Engineer: The starting design is an antibody Fv against a helix-turn-helix transcriptional regulator from Arcobacteraceae.

Target: MKNTEFTKDEINEVYKTIGKNVKKIREEKGISQLQLAMAIGHKAVGVISNCELCLQNKHFNIEQLVKIADVLDVNIKDFFENI

Starting design: VH: QVQLVQSGAEVKKPGSSVKVSCKASGYTVTSKFVHWVRQAPGQGLEWIGYILGKYGFLEYNQKFKDKATITADESTNTAYMELSSLRSEDTAVYYCARITKSSAYWGQGTLVTVSS VL: DIQMTQSPSTLSASVGDRVTITCSASSSVSYVHWYQQKPGKAPKLLIYTNSKLQSGVPARFSGSGSGTEFTLTISSLQPDDFATYYCHQVSKPPWTFGQGTKVEVK

A model of the two together, with the target as the first chain:
């Protein structure tokens, strides 16, 4: 049987979509990147800003998405919309 | 069971203030957004602002930022909205609500009447 | 601020009618909620995120639309459905409501 295969670019597009969804929902709530970063236990904006845009090969991991969903009071699956 | 129970109706004179309470049950009020919405007699709904007390997040509709002060108290599991310098046009039913992307839980409303 | 304009403001209908209420946004919005409100009561969520039916809401209610145009439809009006309906954009603060559509008995 063949296994499932994905290119790096296809996976990166999934991460970019997740980052866009986090940004969209955060902005709907009127919450800054720094506010969200601090709420999930960081002192600087970079953890949010880089992952929202997937800069420098960064992307949100599952633990971060769980914490962000709790802070923003949404279902974690909402970050996977349009995937 | 998520439930929001608000304080009773108030009759106030112009220039005074009022503090409306919103007691949550079934969850910790400071862990979730608490929104405030008003409805003047015969009018539609107007969003005032929210608090997310655990993280100290506050957002006000610019129209109300000098009128309303939103707070929350974890020890009593109660959110509050204070209206200052009351005028007759502040007469309305005021609701607290937990509004999410997929659900909405509303308090029963508090009628604030401002008359001389 | 994004303005939400509902049409019509008042609608006279009979039990069994198909009722359609529209909501127009002054600029593009991602999410619209639809509420039902009866006199003296808090609003009740019917439709969330444009088209998803809230638990416990009868299947005769449906929502559609995207961008700037959104629609609430009642496929066969029932006596319990005479009420005022509001659309609500939850995409950009301040979160604004439509002015309401009163559905009343003909």
């Amino acid at each position: 049987m063949k296994n499932t295969e994905f290119t790096k670019d296809e996976i990166n597009e999934v991460y970019k979509t997740i980052g866009k969804n986090v940004k969209k929902i955060r902005e709907e709530k009127g919450i800054s990147q720094l506010q969200l970063a601090m709420a999930i236990g960081h002192k600087a904006v970079g953890v949010i800003s880089n992952c929202e845009l997937c800069l420098q090969n960064k992307h949100f991991n599952i633990e971060q998405l769980v914490k962000i969903a709790d802070v923003l009071d949404v279902n974690i699956k909402d970050f996977f919309e349009n995937i | 069971q998520v439930q929001l129970v608000q304080s009773g109706a108030e009759v106030k004179k112009p220039g005074s203030s009022v503090k409306v309470s919103c007691k949550a049950s079934g969850y910790t009020v400071t862990s979730k957004f608490v929104h405030w919405v008003r409805q003047a007699p015969g009018q539609g709904l107007e969003w005032i602002g929210y608090i997310l007390g655990k993280y100290g997040f506050l957002e006000y509709n610019q129209k109300f930022k000098d009128k309303a002060t939103i707070t929350a108290d974890e020890s009593t599991n109660t959110a509050y909205m204070e209206l200052s310098s009351l005028r007759s046009e502040d007469t309305a039913v005021y609701y607290c609500a937990r509004i999410t992307k997929s659900s909405a839980y509303w308090g029963q409303g508090t009628l604030v009447t401002v008359s001389s | 601020d994004i303005q939400m304009t509902q049409s019509p403001s008042t609608l006279s209908a009979s039990v069994g009618d198909r009722v359609t209420i529209t909501c127009s946004a002054s600029s593009s919005v991602s999410y619209v909620h639809w509420y039902q409100q009866k006199p003296g009561k808090a609003p009740k969520l019917l439709i969330y995120t444009n088209s998803k039916l809230q638990s416990g809401v009868p299947a005769r209610f449906s929502g559609s639309g995207s961008g700037t145009e959104f629609t609430l439809t009642i496929s066969s009006l029932q006596p319990d459905d005479f009420a005022t309906y509001y659309c609500h954009q939850v995409s950009k603060p301040p979160w604004t409501f439509g002015q309401g559509t009163k559905v009343e008995v003909k």

How does it sit?

Analyst: Every structure and binding change here is computed, not measured. Numbering is sequential along each chain; HC and LC mark the antibody's heavy and light chains, and unprefixed residues are the target's.

HC F33, HC Y50 and LC W95 gather around K29, with HC Y50 hydrogen-bonding to its backbone. HC F33 also reaches L72 and D73, HC Y55 lies against A39 and V71, and HC F57 covers I31 and Q35. Salt bridges join HC K32 to D70 and D73, HC R98 to D73, and HC K101 to E81. LC Y31 and LC P93 flank E28, while LC S30 hydrogen-bonds to K24.

Engineer: Take HC Y50->N + HC K101->H. The tyrosine in CDR-H2 holds K29, and the lysine in CDR-H3 meets D78 and E81. Where is this candidate predicted to stand against our reference, the starting design?

Analyst: About level, so the reference stays. HC N50 only grazes K29. HC H101 gives up the E81 salt bridge but rests against I25, V74 and D78 and hydrogen-bonds to E28, while LC K52 picks up E81. Gains and losses may cancel.

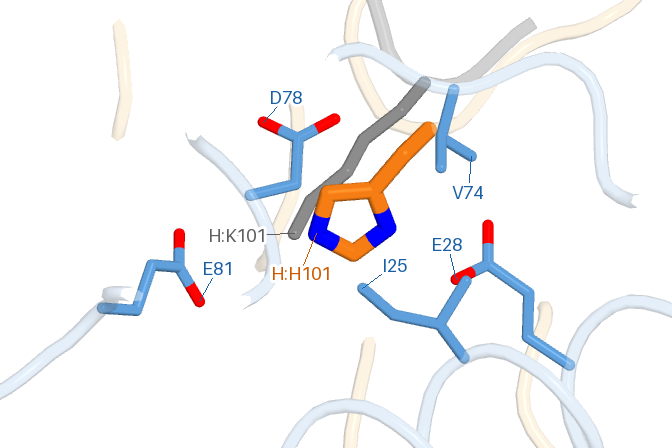
HC K101->H, with the old side chain gray, the new one orange, and target I25, E28, V74, D78 and E81 blue. These views use one predicted model apiece and draw its polar contacts as dashes; the description keeps to bonds found in a majority of the models.

Engineer: HC F57, in CDR-H2, lies against I31 and Q35. Does HC F57->Y reduce predicted affinity?

Analyst: Yes, sharply. The model finds no reliable placement for this candidate, so there are no contacts to interpret. A hydroxyl may be awkward on this partly nonpolar patch.

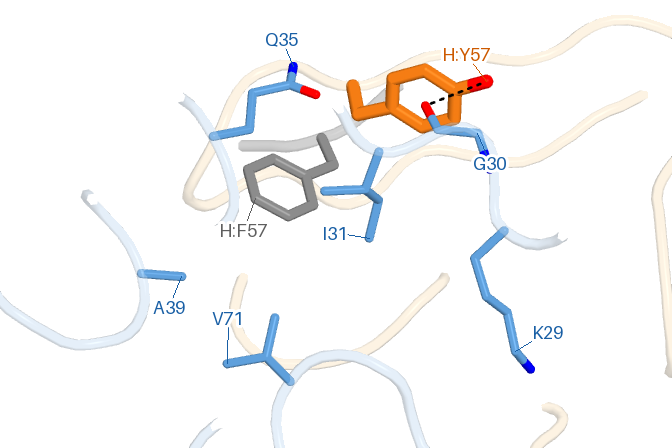
HC F57->Y with target K29, G30, I31, Q35, A39 and V71.

Engineer: HC S102 in CDR-H3 has no lasting target contact, and LC V90 in CDR-L3 just brushes E28. Which way does HC S102->E + LC V90->L push predicted binding?

Analyst: Upward, and this becomes the reference. The contacts explain little: HC E102 sits near the similarly charged D78, and LC L90 still only brushes E28. LC W95 gains contact with E28, while HC K101 loosens from D78 and LC S30 loses its bond to K24. Neither substitution can be credited alone.

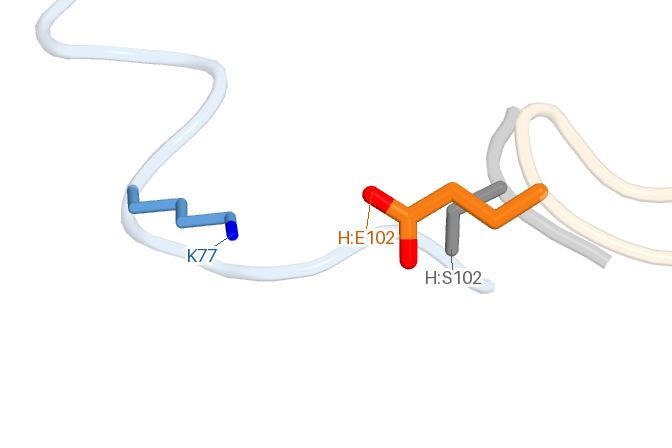
HC S102->E with target K77.

Engineer: LC S91 in CDR-L3 skims E27 and E28. What verdict do the predictions give LC S91->V?

Analyst: Unfavourable; binding goes down. The valine presses against E28, but LC W95 loses its contact there. A nonpolar branch beside a carboxylate is probably a poor exchange.

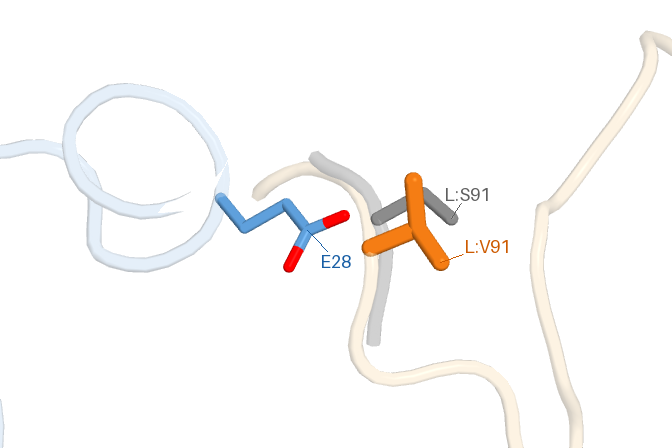
LC S91->V with target E28.

Engineer: Consider HC F57->L + LC L90->I, replacing the ring on I31 and Q35 and the leucine at the edge of E28. Is it predicted to bind more strongly?

Analyst: No, more weakly. Both replacements keep their predecessors' contacts. New hydrogen bonds form to D70 and K24, but LC S30 and LC W95 lose their holds on E28. Leucine may cover the patch less well than a flat ring, though either substitution could be responsible.

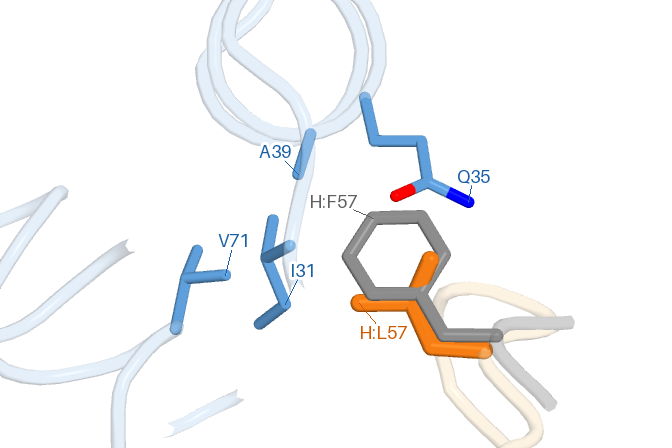
HC F57->L with target I31, Q35, A39 and V71.

Engineer: In the reference, HC K101 only glances off D78. Does the model find the binder improved by HC K101->R?

Analyst: It appears so, and the arginine is carried forward. It forms salt bridges with E28, D78 and E81 and lies against I25 and V74. Its long chain and broad charged tip probably suit a nonpolar patch ringed by acids, outweighing the nearby positive charge of K24.

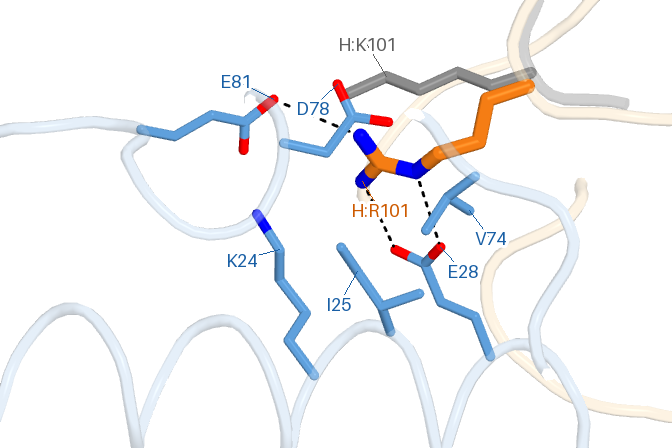
HC K101->R with target K24, I25, E28, V74, D78 and E81.

Engineer: HC K32 in CDR-H1 pairs with D70 and D73, and HC Y50 grips K29. Where does HC K32->R + HC Y50->R rank for predicted binding?

Analyst: Far behind the reference, with no dependable bound structure. Arginine at HC 50 could be repelled by K29, and the bulkier tip at HC 32 might fit badly, but their effects cannot be separated.

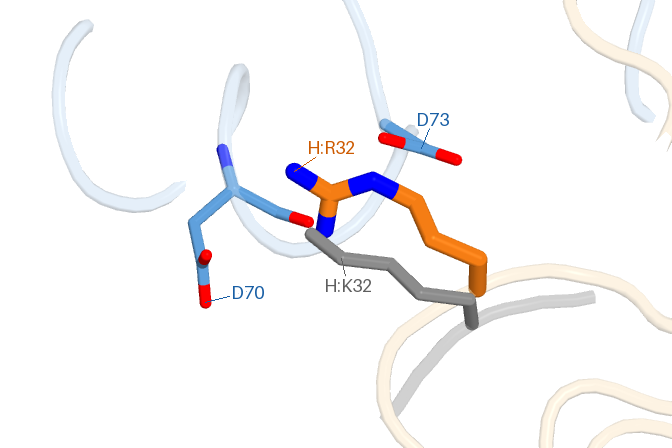
HC K32->R, overlaid on the earlier design's pose, with target D70 and D73.

Engineer: HC F33 in CDR-H1 rests against K29 and L72. Does HC F33->V lower the computed affinity?

Analyst: Yes, greatly. Valine touches D73 and makes a backbone hydrogen bond with it, but leaves K29 and L72. HC R101 also slips off I25 and V74, and new bonds to D70 do not compensate. The ring seems to seat the surrounding loops as well as making its own contacts.

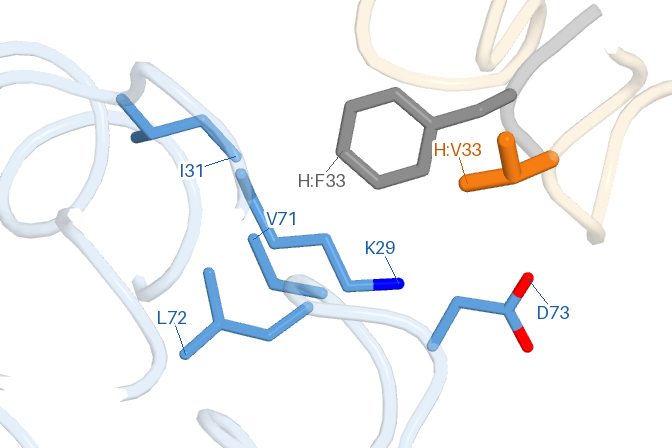
HC F33->V with target K29, I31, V71, L72 and D73.

Engineer: In the present reference, HC F57 covers A39 as well as I31 and Q35. In which direction does HC F57->Y move predicted binding here?

Analyst: Downward, though less steeply than before. Tyrosine keeps I31 and Q35 and hydrogen-bonds to the Q35 backbone, but loses A39. Both results suggest that a plain ring suits this patch better than one with a polar tip.

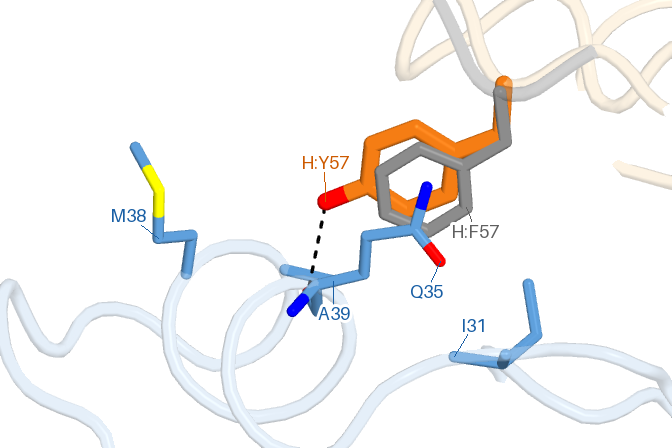
HC F57->Y with target I31, Q35, M38 and A39.

Engineer: LC Y31 in CDR-L1 now makes only light contact with E28. How does the model judge LC Y31->R?

Analyst: Neutral; predicted binding is about flat, and the reference stands. The arginine forms a salt bridge with E28, and HC R101 settles against D78. However, the new charge also approaches K24, so repulsion may offset the attraction.

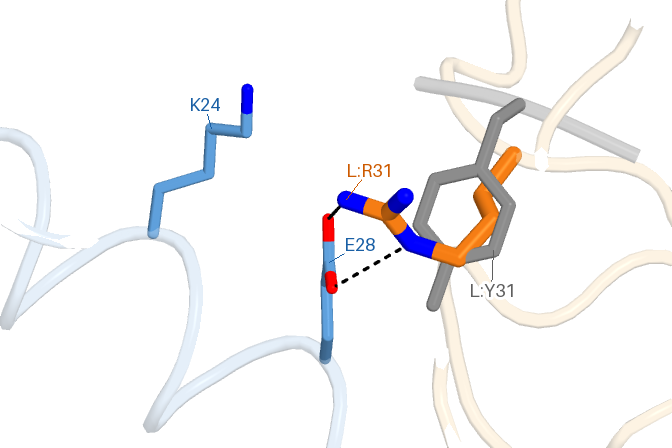
LC Y31->R with target K24 and E28.

Engineer: HC Y50->F + HC F57->E changes the tyrosine bonded to the K29 backbone and the ring over I31, Q35 and A39. Is stronger binding expected?

Analyst: No, it appears far weaker, and the model cannot settle on a binding arrangement. The pair removes a hydrogen-bonding hydroxyl and puts a charge on a largely nonpolar surface. Either could be costly.

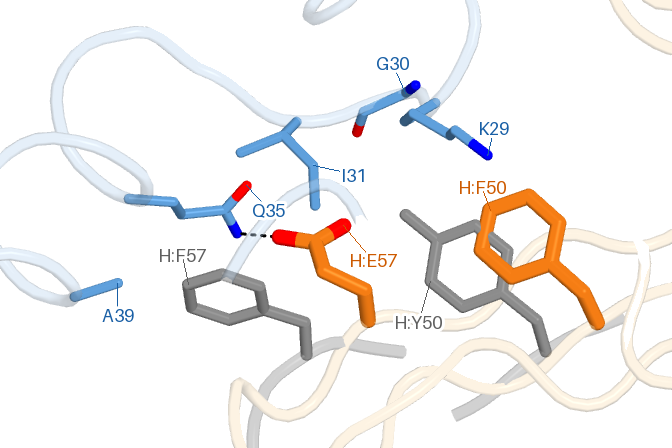
HC Y50->F + HC F57->E with target K29, G30, I31, Q35 and A39.

Engineer: What about HC Y50->I alone, replacing that same contact with K29 and its backbone? Is it a predicted improvement?

Analyst: It appears not; binding worsens. Isoleucine makes no sustained target contact, probably lacking tyrosine's reach and hydroxyl. Asparagine also largely let go of K29 without a net loss, but it came with HC K101->H, which may have compensated.

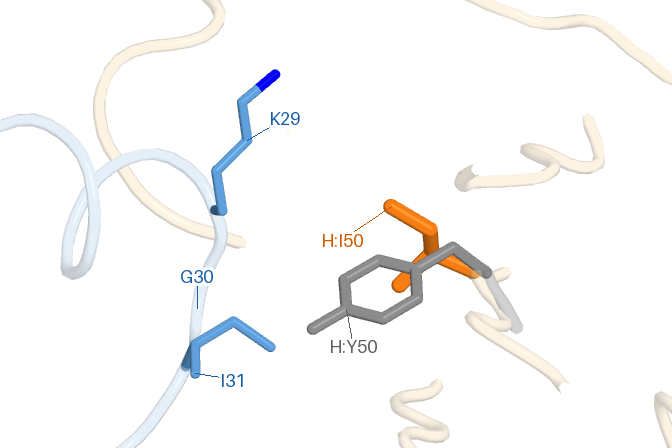
HC Y50->I with target K29, G30 and I31.

Engineer: HC T100 in CDR-H3 grazes D73. Where do the predictions place HC T100->H?

Analyst: Behind the reference. Histidine leans on D73 and hydrogen-bonds to its backbone, while HC F57 loses A39. The extra bulk may nudge the antibody out of position, costing more than the new bond returns.

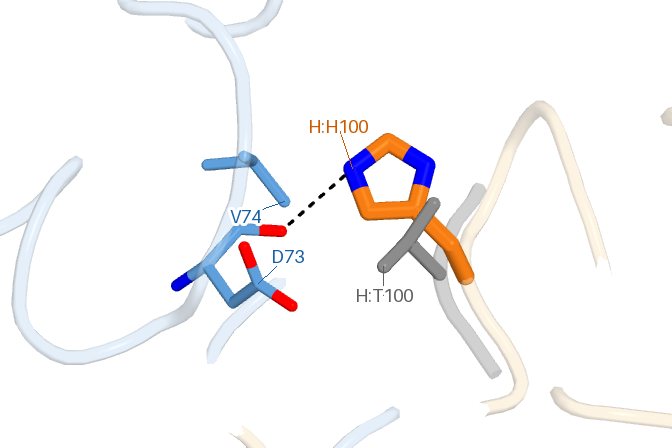
HC T100->H with target D73 and V74.

Engineer: HC F33 touches K29 and L72. LC W95 in CDR-L3 lies against E28 and K29 and hydrogen-bonds to the E28 backbone. Does HC F33->Y + LC W95->F reduce predicted affinity?

Analyst: Yes, by a wide margin. HC Y33 keeps its neighbours and adds D73 and a bond to the V71 backbone. LC F95 retains E28 but loses K29 and the hydrogen bond, having no donor in its side chain. HC F57 shifts from A39 to V71. The lost bond is a plausible cause, but the new hydroxyl could also disturb the fit.

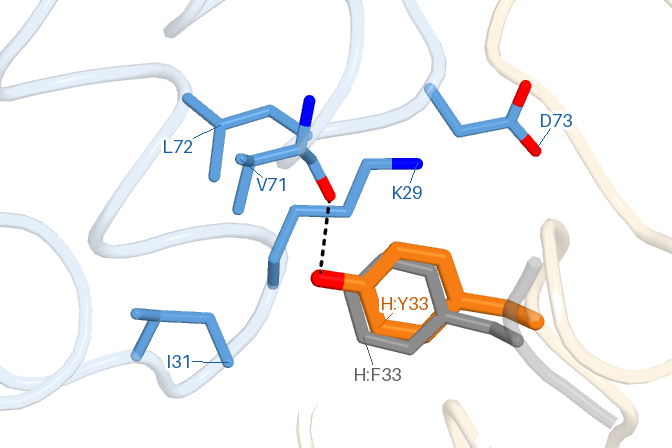
HC F33->Y with target K29, I31, V71, L72 and D73.

Engineer: LC Y31->F removes the hydroxyl from the ring that skims E28. Which way does computed binding go?

Analyst: It stays about put, so we keep the tyrosine. Phenylalanine skims E28 in the same way. Together with the arginine result, this suggests a tolerant position at the rim.

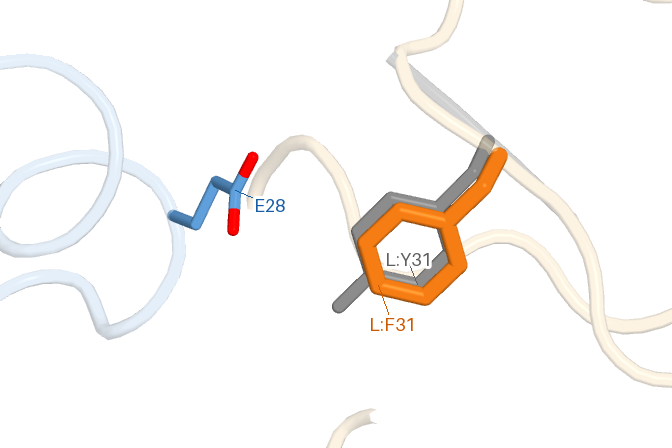
LC Y31->F with target E28.

Engineer: HC T100 lightly touches D73, as LC S91 does E27 and E28. What is the predicted verdict on HC T100->L + LC S91->Y?

Analyst: Unfavourable; binding drops. Leucine sits against D73, while tyrosine makes no more contact than serine did. The blame cannot be divided, but each position also fared worse when enlarged alone, so small polar residues seem to suit these acidic neighbours.

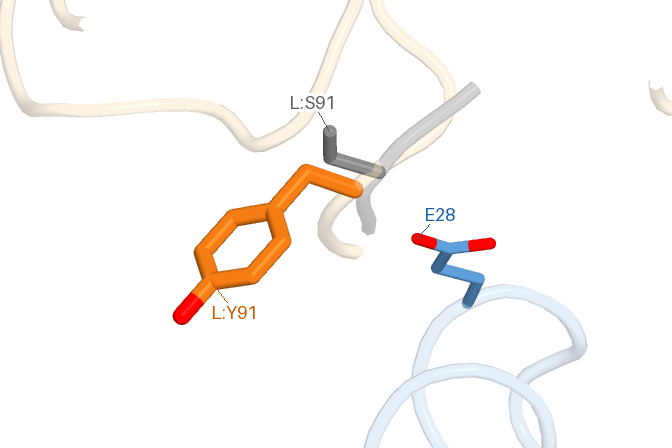
LC S91->Y with target E28.

Engineer: LC W95 contacts E28 and K29, with its hydrogen bond to the E28 backbone. Is LC W95->Y predicted to bind more strongly?

Analyst: Yes, and it becomes the reference. Tyrosine gives up close packing but hydrogen-bonds to the backbones of both E28 and K29. Its hydroxyl probably suits the exposed backbone where this helix ends, something the phenylalanine in the earlier pair could not offer.

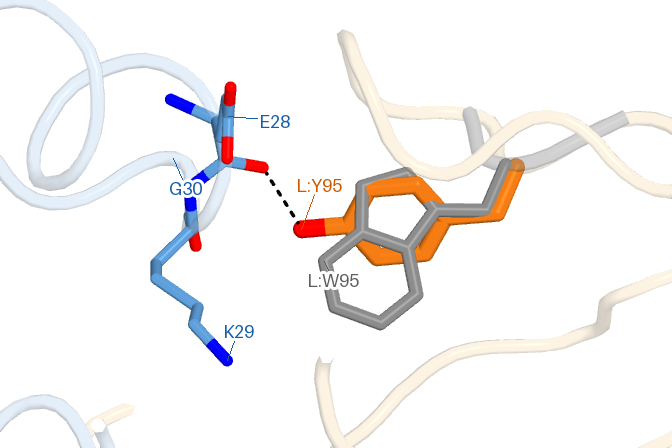
LC W95->Y with target E28, K29 and G30.

Engineer: HC S103 in CDR-H3 has no persistent contact with the target. Does HC S103->E improve predicted binding?

Analyst: It appears not; little changes, and serine stays. Glutamate does not engage the target either, so its charge presumably has little to act on.

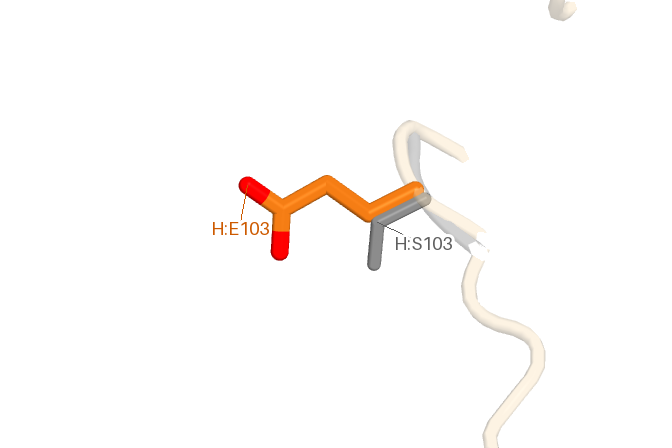
HC S103->E, with no target residue near enough to draw.

Engineer: Which design comes out best overall?

Analyst: The one carrying HC K101->R + HC S102->E + LC V90->L + LC W95->Y. Its predicted binding is far better than the starting design's, and the interface is modelled with confidence.

Final design: VH: QVQLVQSGAEVKKPGSSVKVSCKASGYTVTSKFVHWVRQAPGQGLEWIGYILGKYGFLEYNQKFKDKATITADESTNTAYMELSSLRSEDTAVYYCARITRESAYWGQGTLVTVSS VL: DIQMTQSPSTLSASVGDRVTITCSASSSVSYVHWYQQKPGKAPKLLIYTNSKLQSGVPARFSGSGSGTEFTLTISSLQPDDFATYYCHQLSKPPYTFGQGTKVEVK

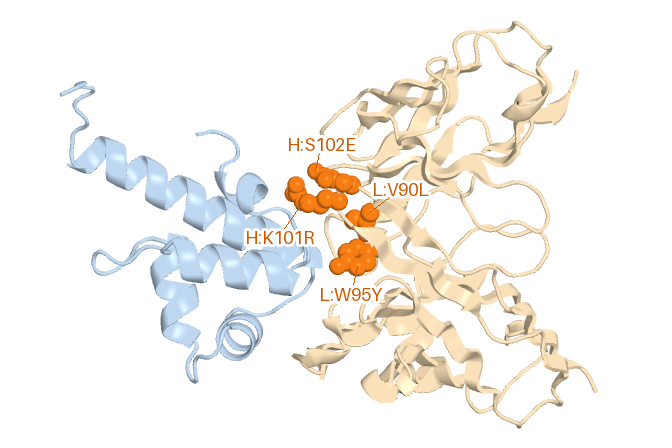
The whole final complex, with the target pale blue, the binder pale orange, and side chains that differ from the start as orange spheres.

Engineer: So what does this target want from a binder?

Analyst: The predictions favour aromatics around K29 and the loop after it. Tyrosines at HC 50 and LC 95 supply hydrogen bonds to the backbone of E28 or K29. Phenylalanine suits HC 33, against K29 and L72, and HC 57, over I31, Q35 and A39, with HC Y55 alongside on A39 and V71.

They also favour positive charge facing the acids: HC K32 and HC R98 at D73, and especially arginine at HC 101, spanning E28 and E81 over I25 and V74. HC E102 and LC L90 are supported only as a pair, while LC 31 and HC 103 tolerate the changes tried.

The modelled results argue against shrinking HC F33, swapping HC Y50 for isoleucine, adding a hydroxyl to HC F57, or enlarging HC T100 or LC S91. An added hydrogen bond or salt bridge is not enough by itself, particularly when it disturbs existing contacts or brings like charges together.